# Refining a Minibinder on a Carrier Domain, Step by Step

The target is a carrier domain-containing protein from an unclassified *Azospirillum*; the sequence may be one domain of it. The binder is a 92-residue helical minibinder.

Target sequence: MAVIRQVEAAIRTALFDPDILVDEQTTAADVDGWDSLSHVRIILEIEKRLGISIDGSEASYVKTVGELVDLIGRILSRSGKVIQR

Starting binder sequence: SEEEKEELKKILKYLMVIFTPEENIEILKKSGDKELRKIGDELEEIDKIDPDKISQKELEKNIKKLSEIEKKLMKNEEARENLQFLKVFMKN

The two are predicted to dock like this:
């Protein structure tokens, strides 16, 4: 499954909203209920789904889903995993 | 449960990374706005917490307090202009 679809699934889980759709330009402000607490829950859900560790300081300042996907891609690439955006 | 407590520890640790950087506390404590100065003092106290050494009830209390602080900061124009982490959640 592409990284952006995994991110979308994590957002849906963390916000309890299965109808959320995202693209690379989507920001936290575009999504109802995405605040600091749910942001942390999204990151932790991504870590669980992908088996990775995401640096909190790096994740705190990503503005778009695309930037989050790029950050995740760099982490996965460092661990030798094949990436599909 | 112990699993629930471990998740709360991770949440509070991460929220502290977002809220309590010295830059954020300094901006708030130097403000001419009394409410922002009070929030700066509150964040300075939270920064002293070791999430691994407090109870589940204390973890929940501090997570809730940070959520309430964020709501206050988002309503304050000076906070929105000067605190970088708030800009992630603002529409352009």

No lab measurement stands behind this account: the structures are modelled, and each effect is called from how a structure prediction model rates the interface.

## The site and the starting interface

The target offers a mostly hydrophobic surface with polar edges. One target helix presents S36, L37, H39, V40, I43 and L44. Next to it lie A28 and A29, the loop residues W34 and D35, the stretch from G56 to Y61, and the loop residues V62 and K63.

The binder's helix 1 covers the middle of this surface. Its K10 rests on target L44, I11 on V40, and L15 on S36, L37 and V40. Y14 reaches V40, I43, L44 and G56, and its side chain hydrogen-bonds to the backbone of I54. V17 meets S57, and F19 meets S36. From helix 4, I63 touches L37, while E70 hydrogen-bonds to S36 but sits close to D35, which carries the same negative charge. On helix 6, F89 lies against A28, W34, D35, S36 and H39, and K91 just beyond it covers A29.

Each step below starts from the best design so far, the incumbent. When mutations arrive together, their separate effects are usually unknown.

## Step 1: K10H, L15D, N92A

With K10H, L15D and N92A together, the binder is predicted to bind far more weakly, so the starting design remains the incumbent. Before the change, K10 rests on target L44 and L15 is buried against S36, L37 and V40, while N92 has no steady partner. Afterward the model finds no placement it trusts, so new contacts cannot be read. A likely contributor is L15D, which puts a negative charge where the target offers the hydrophobic side chains of L37 and V40.

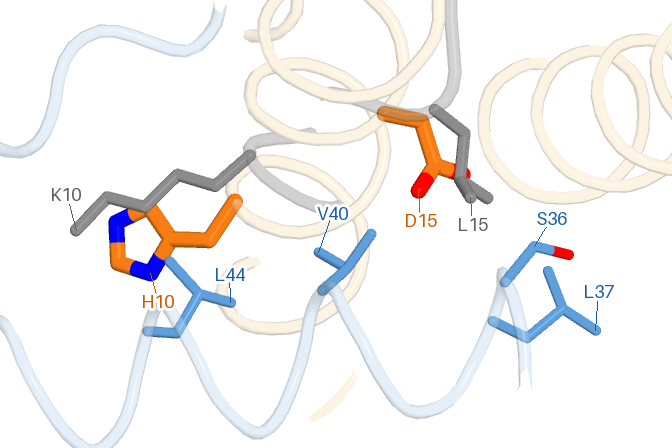
Close-up of L15D and K10H, with the old side chains gray, the new ones orange and target residues S36, L37, V40 and L44 blue. The close-ups each come from a single predicted structure, whose polar contacts are dashed; some don't hold up in repeat predictions, and the text doesn't count them.

## Step 2: I18M, S67N, M90T

The trio I18M, S67N and M90T is predicted to boost binding, and it becomes the new incumbent. On helix 1, I18 only grazes target S36, V40 and S60; M18 settles firmly against S36, H39 and S60. The other two positions change little: N67 lightly meets D35 as well as L37, and T90 lightly meets K63 as well as A29. Methionine's longer, flexible side chain may explain the firmer contact at position 18, though the gain belongs to the set.

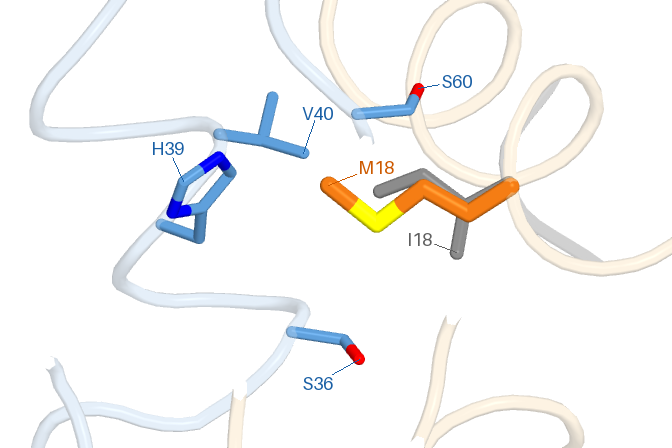
Close-up of I18M beside target residues S36, H39, V40 and S60.

## Step 3: F89M, K91R

Predicted affinity falls sharply with F89M and K91R, and the incumbent is kept. F89 had covered target A28, W34, D35, S36 and H39. M89 gives up D35 and S36 and spreads over T27, A28, W34, H39, V62, K63, T64 and V65, with backbone-to-backbone hydrogen bonds to A28, A29 and V62. R91 keeps only a light touch on A29, which K91 had covered. The longer list of partners for M89 does not explain the drop; losing the aromatic ring beside W34 and H39 may.

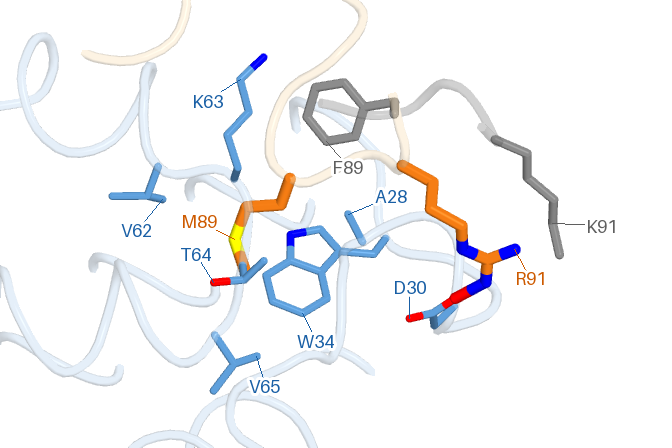
Close-up of F89M and K91R, with the old binder laid onto the new pose, near target residues A28, D30, W34, V62, K63, T64 and V65.

## Step 4: E70I, Q84I, V88F

Combining E70I, Q84I and V88F is predicted to diminish binding by a large margin; the incumbent stands. I70 still touches target S36 but loses both of E70's hydrogen bonds there, one to the side chain and one to the backbone, while removing the like charge near D35. I84 makes firmer contact with Y61 than Q84 did. V88 had also rested on Y61, but F88 swings to A28, W34, H39, V62, K63 and T64. Elsewhere, Y14 loses L44 and its bond to E47, and L15 loses L37. Phenylalanine may simply be too large for the space valine fills.

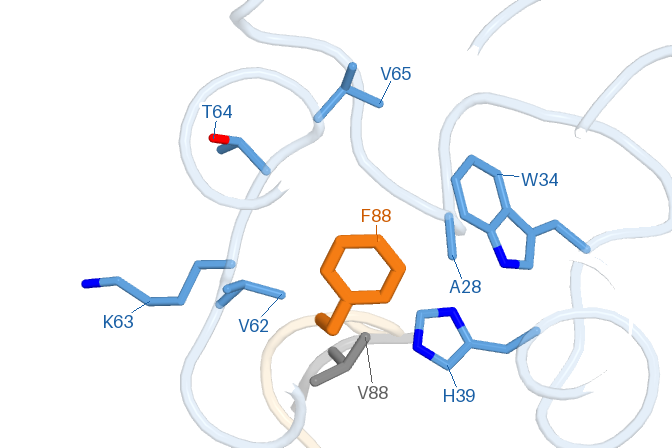
Close-up of V88F near target residues A28, W34, H39, V62, K63, T64 and V65.

## Step 5: M18L, K87Y

M18L plus K87Y is predicted to bind far more weakly, so M18 and K87 stay in the incumbent. M18 touches target S36, H39 and S60; L18 holds only S36. K87 had brushed K63, and Y87 finds no steady partner. Losses also appear at unchanged residues: V17 lets go of G56 and S57, and F89 lets go of D35. Leucine is shorter than methionine, which could explain the lost reach at position 18, but K87Y may share the blame.

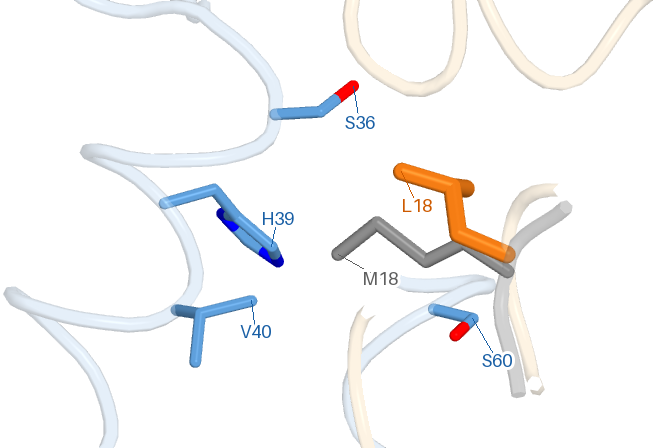
Close-up of M18L beside target residues S36, H39, V40 and S60.

## Step 6: E2N, Y14I

For E2N with Y14I, predicted affinity rises, and the pair is carried forward as the new incumbent. Y14 had met target V40, I43, L44 and G56, with side-chain hydrogen bonds to E47 and to the backbone of I54. I14 keeps only V40 and G56. Meanwhile N67 gains a hydrogen bond to D35, F85 gains Y61, and V17 loses G56. Residue 2 touches nothing before or after, so Y14I is the likelier source. Removing a polar hydroxyl from a largely hydrophobic pocket may help, although the contacts at position 14 alone would not suggest a gain.

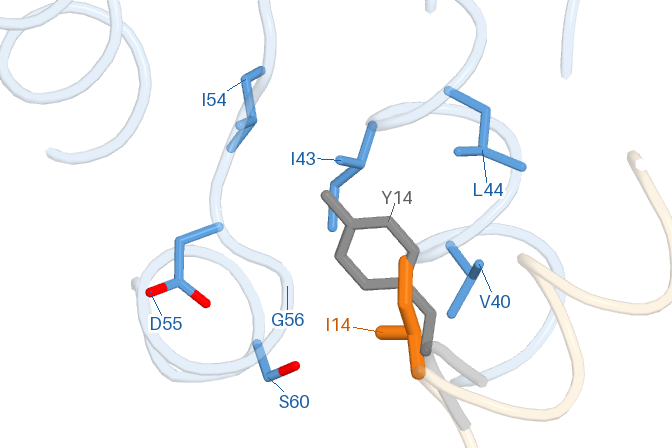
Close-up of Y14I near target residues V40, I43, L44, I54, D55, G56 and S60.

## Step 7: I14F, I25M, K57E

The mutations I14F, I25M and K57E leave predicted affinity essentially unchanged, and the incumbent stays. F14 keeps I14's contacts with target V40 and G56 and adds I43 and A59. Against that, M18 loses S60 and F85 loses Y61. Positions 25 and 57 have no steady target contact in either version. The larger aromatic ring fills more of the pocket, but the losses elsewhere may cancel its benefit.

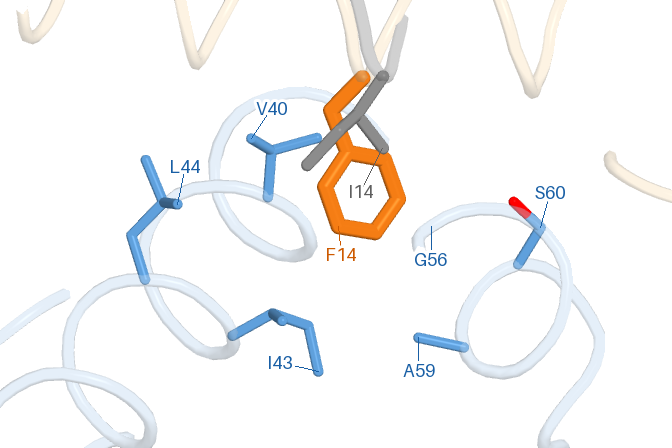
Close-up of I14F near target residues V40, I43, L44, G56, A59 and S60.

## Step 8: E7R, I14F, E70S

Here E7R, I14F and E70S are predicted to bind more tightly than the incumbent, and all three are carried forward. F14 again reaches target V40, I43, G56 and A59. S70 retains a hydrogen bond to S36 while losing E70's other contacts there, and the like charge beside D35 is gone. R7 has no steady partner, where E7 had lightly touched L44. V17 regains G56 and V88 adds V62, but L15 loses S36, M18 loses S60 and I63 loses L37.

Since I14F brought no clear change in the previous step, E70S or E7R may matter here. Relief of the repulsion near D35 is one plausible reason, not an isolated one.

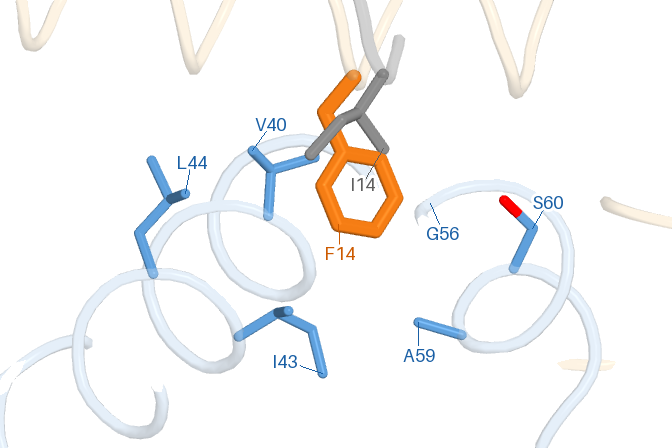
Close-up of I14F near target residues V40, I43, L44, G56, A59 and S60.

## Step 9: F19D, K87W, F89M

Making F19D, K87W and F89M together is predicted to diminish binding greatly, leaving the incumbent in place. The whole pose shifts. W87 takes over the patch F89 had covered, target A28, W34, D35, S36 and H39, while M89 moves to K63. D19 exchanges F19's packing against S36 for a hydrogen bond to it. K10 gains a salt bridge with E47, L15 gains S36 and M18 gains H39, but S70 loses its bond to S36, F85 loses Y61 and K91 loses A29. An aromatic ring on the patch is apparently not enough if the rest of the binder must move to place it there.

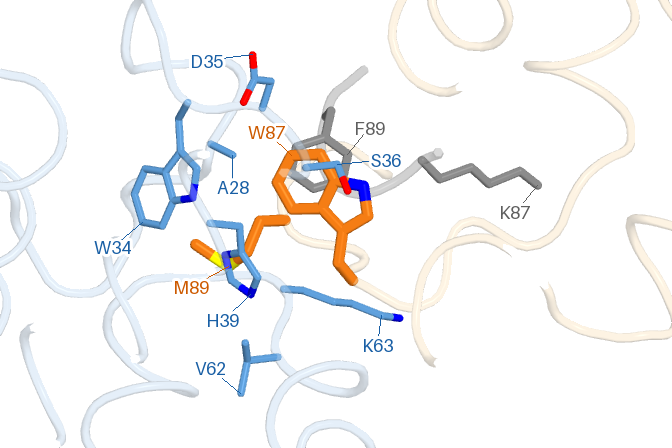
Close-up of F89M and K87W, with the old binder laid onto the new pose, near target residues A28, W34, D35, S36, H39, V62 and K63.

## Step 10: R7A, F14S, F89I

With R7A, F14S and F89I, predicted affinity drops by a large amount; the incumbent is unchanged. The model no longer places the binder with confidence, so only the earlier contacts can be discussed. F14 had filled the pocket of target V40, I43, G56 and A59, and F89 had covered A28, W34, D35, S36 and H39. R7 had no steady partner. Two aromatic rings vanish at once, a plausible reason for the collapse, but the step cannot say which matters more.

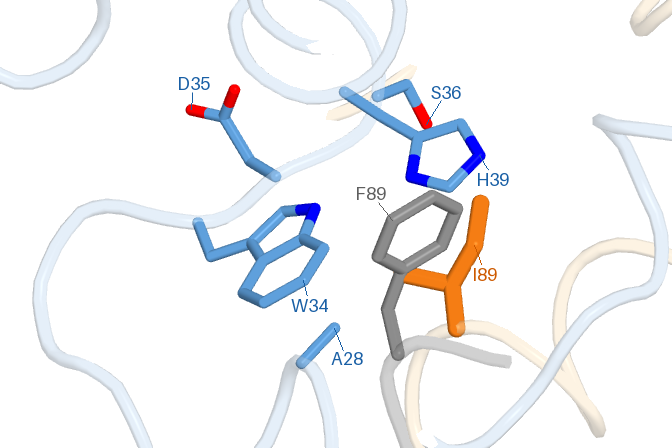
Close-up of F89I, with the variant laid onto the earlier design's pose, near target residues A28, W34, D35, S36 and H39.

## Step 11: F14D, F85L, N92T

F14D, F85L and N92T as a set are predicted to bind far more weakly, and the incumbent holds. Again no reliable pose emerges. What is at stake is F14's contact with target V40, I43, G56 and A59, F85's contact with Y61, and a faint touch of N92 on K63. A negative charge facing V40 and I43 is a likely problem, though the loss of F85's ring could add to it.

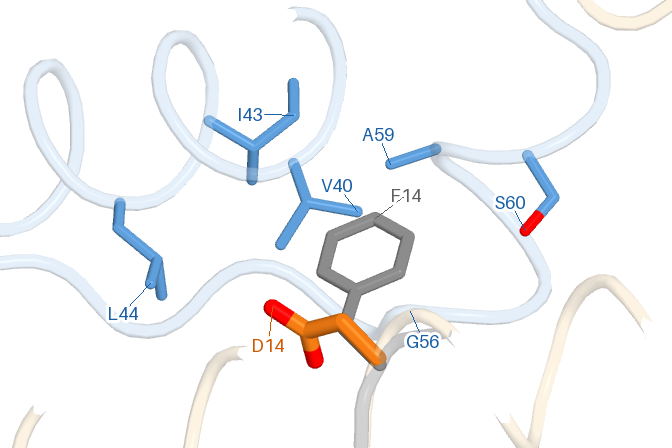
Close-up of F14D, with the variant laid onto the earlier design's pose, near target residues V40, I43, L44, G56, A59 and S60.

## Step 12: L15E, F85W, V88L

Adding L15E, F85W and V88L is predicted to diminish binding strongly, so none is kept. The incumbent's L15 lies on target L37 and V40, F85 on Y61, and V88 on Y61 and V62; the variant's arrangement is too uncertain to compare. As with L15D, an acid at position 15 would face hydrophobic side chains, a probable but unisolated cause.

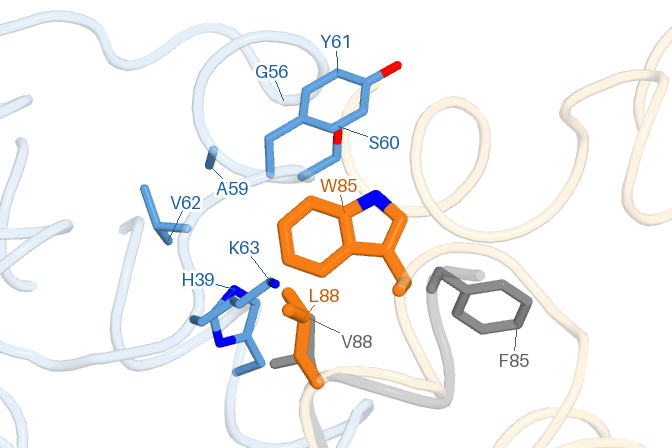
Close-up of V88L and F85W near target residues H39, G56, A59, S60, Y61, V62 and K63.

## Step 13: K10E, V88M, K91E

Once K10E, V88M and K91E are in place, predicted affinity falls far below the incumbent's, which remains. E10 still rests on target L44. M88 keeps V62 but exchanges Y61 for H39, and F85 loses Y61 too. E91 merely grazes A29, where K91 had covered it. Two positive charges become negative, and E10 may be repelled by the target's nearby E47.

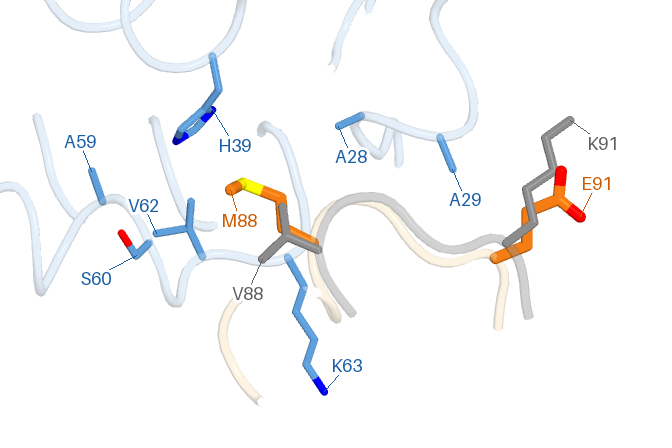
Close-up of V88M and K91E near target residues A28, A29, H39, A59, S60, V62 and K63.

## Step 14: F89L, N92R

F89L and N92R are together predicted to bind much more weakly, and the incumbent survives. L89 holds target D35 and S36 but loses A28, W34 and H39. R92 lightly touches T27 instead of K63, and the hydrogen bond from K87's backbone to K63 disappears. Leucine is hydrophobic but has no aromatic ring, which may be what W34 and H39 favor.

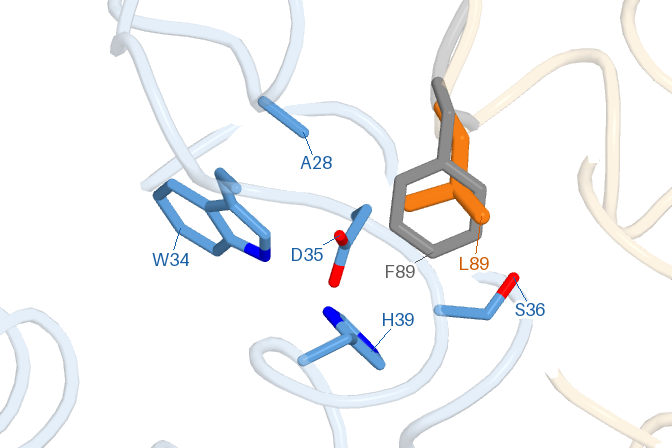
Close-up of F89L near target residues A28, W34, D35, S36 and H39.

## Step 15: F14M, F85Y

The pair F14M and F85Y is predicted to diminish binding by a wide margin, and the incumbent stays. M14 keeps target V40, I43 and G56 but loses A59. Y85 moves from Y61 to S60, V88 also lets go of Y61, and K87's backbone bond to K63 is lost. The weakened hold on Y61 is a plausible reason, but F14M may contribute.

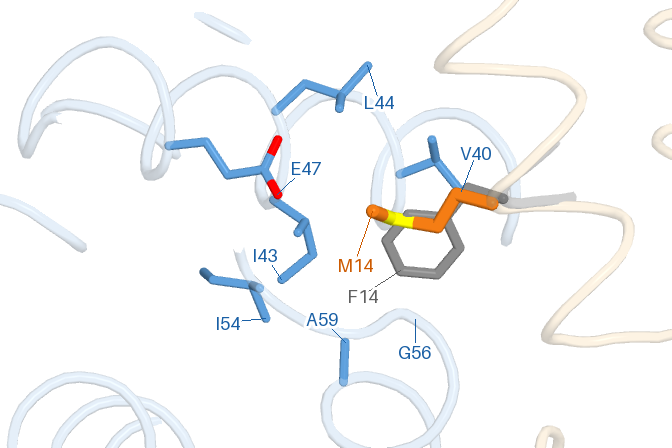
Close-up of F14M near target residues V40, I43, L44, E47, I54, G56 and A59.

## Step 16: L15Q, V88L, K91V

Under L15Q, V88L and K91V, predicted affinity falls steeply, and the incumbent is retained. The variant has no dependable pose. In the incumbent, L15 meets target L37 and V40, V88 meets Y61 and V62, and K91 covers A29. Q15 is uncharged but still polar, so it may suit the hydrophobic L37 and V40 poorly.

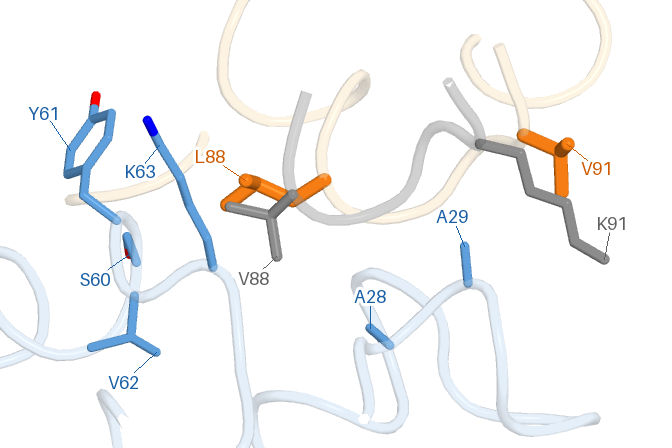
Close-up of V88L and K91V near target residues A28, A29, S60, Y61, V62 and K63.

## The final design

The overall best is the design from step 8. It differs from the start by E2N, E7R, Y14F, I18M, S67N, E70S and M90T, and is predicted to bind far more tightly than the start, with a confidently modelled interface.

Final binder sequence: SNEEKERLKKILKFLMVMFTPEENIEILKKSGDKELRKIGDELEEIDKIDPDKISQKELEKNIKKLNEISKKLMKNEEARENLQFLKVFTKN

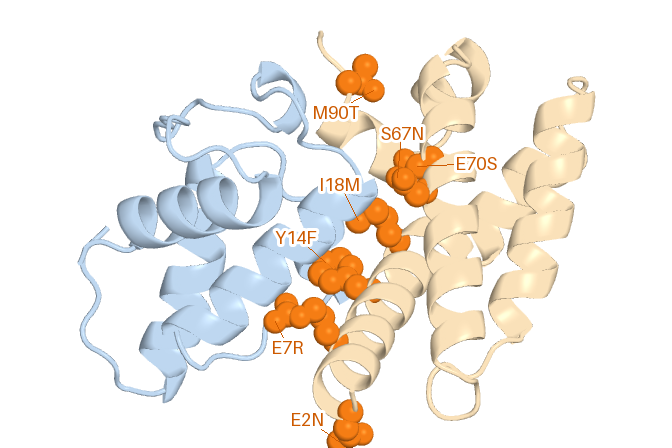
The whole final complex, with the target pale blue, the binder pale orange and the side chains that differ from the start shown as orange spheres.

## What this target wants from a binder

The predictions favor a hydrophobic helix 1 over the target's central helix. Position 15 should stay leucine against L37 and V40: aspartate, glutamate and glutamine all accompany large losses. Position 14 suits isoleucine or phenylalanine beside V40 and G56, while serine, aspartate and methionine appear only in much weaker sets. Methionine at 18 looks better than isoleucine or leucine, though never tested alone.

On helix 6, phenylalanine at 89 is the steadiest lesson. It covers A28, W34, D35, S36 and H39, and every set replacing it with methionine, isoleucine or leucine is predicted to be far weaker. Phenylalanine at 85 and valine at 88 serve Y61, with V88 also meeting V62; the substitutes tried at both positions fare badly, always in company.

Near D35 and S36, a small polar residue such as S70 can keep a hydrogen bond without placing a negative charge beside D35. The predictions favor avoiding charge against L37, V40 and I43, and keeping K10 and K91, although their own contributions remain unisolated.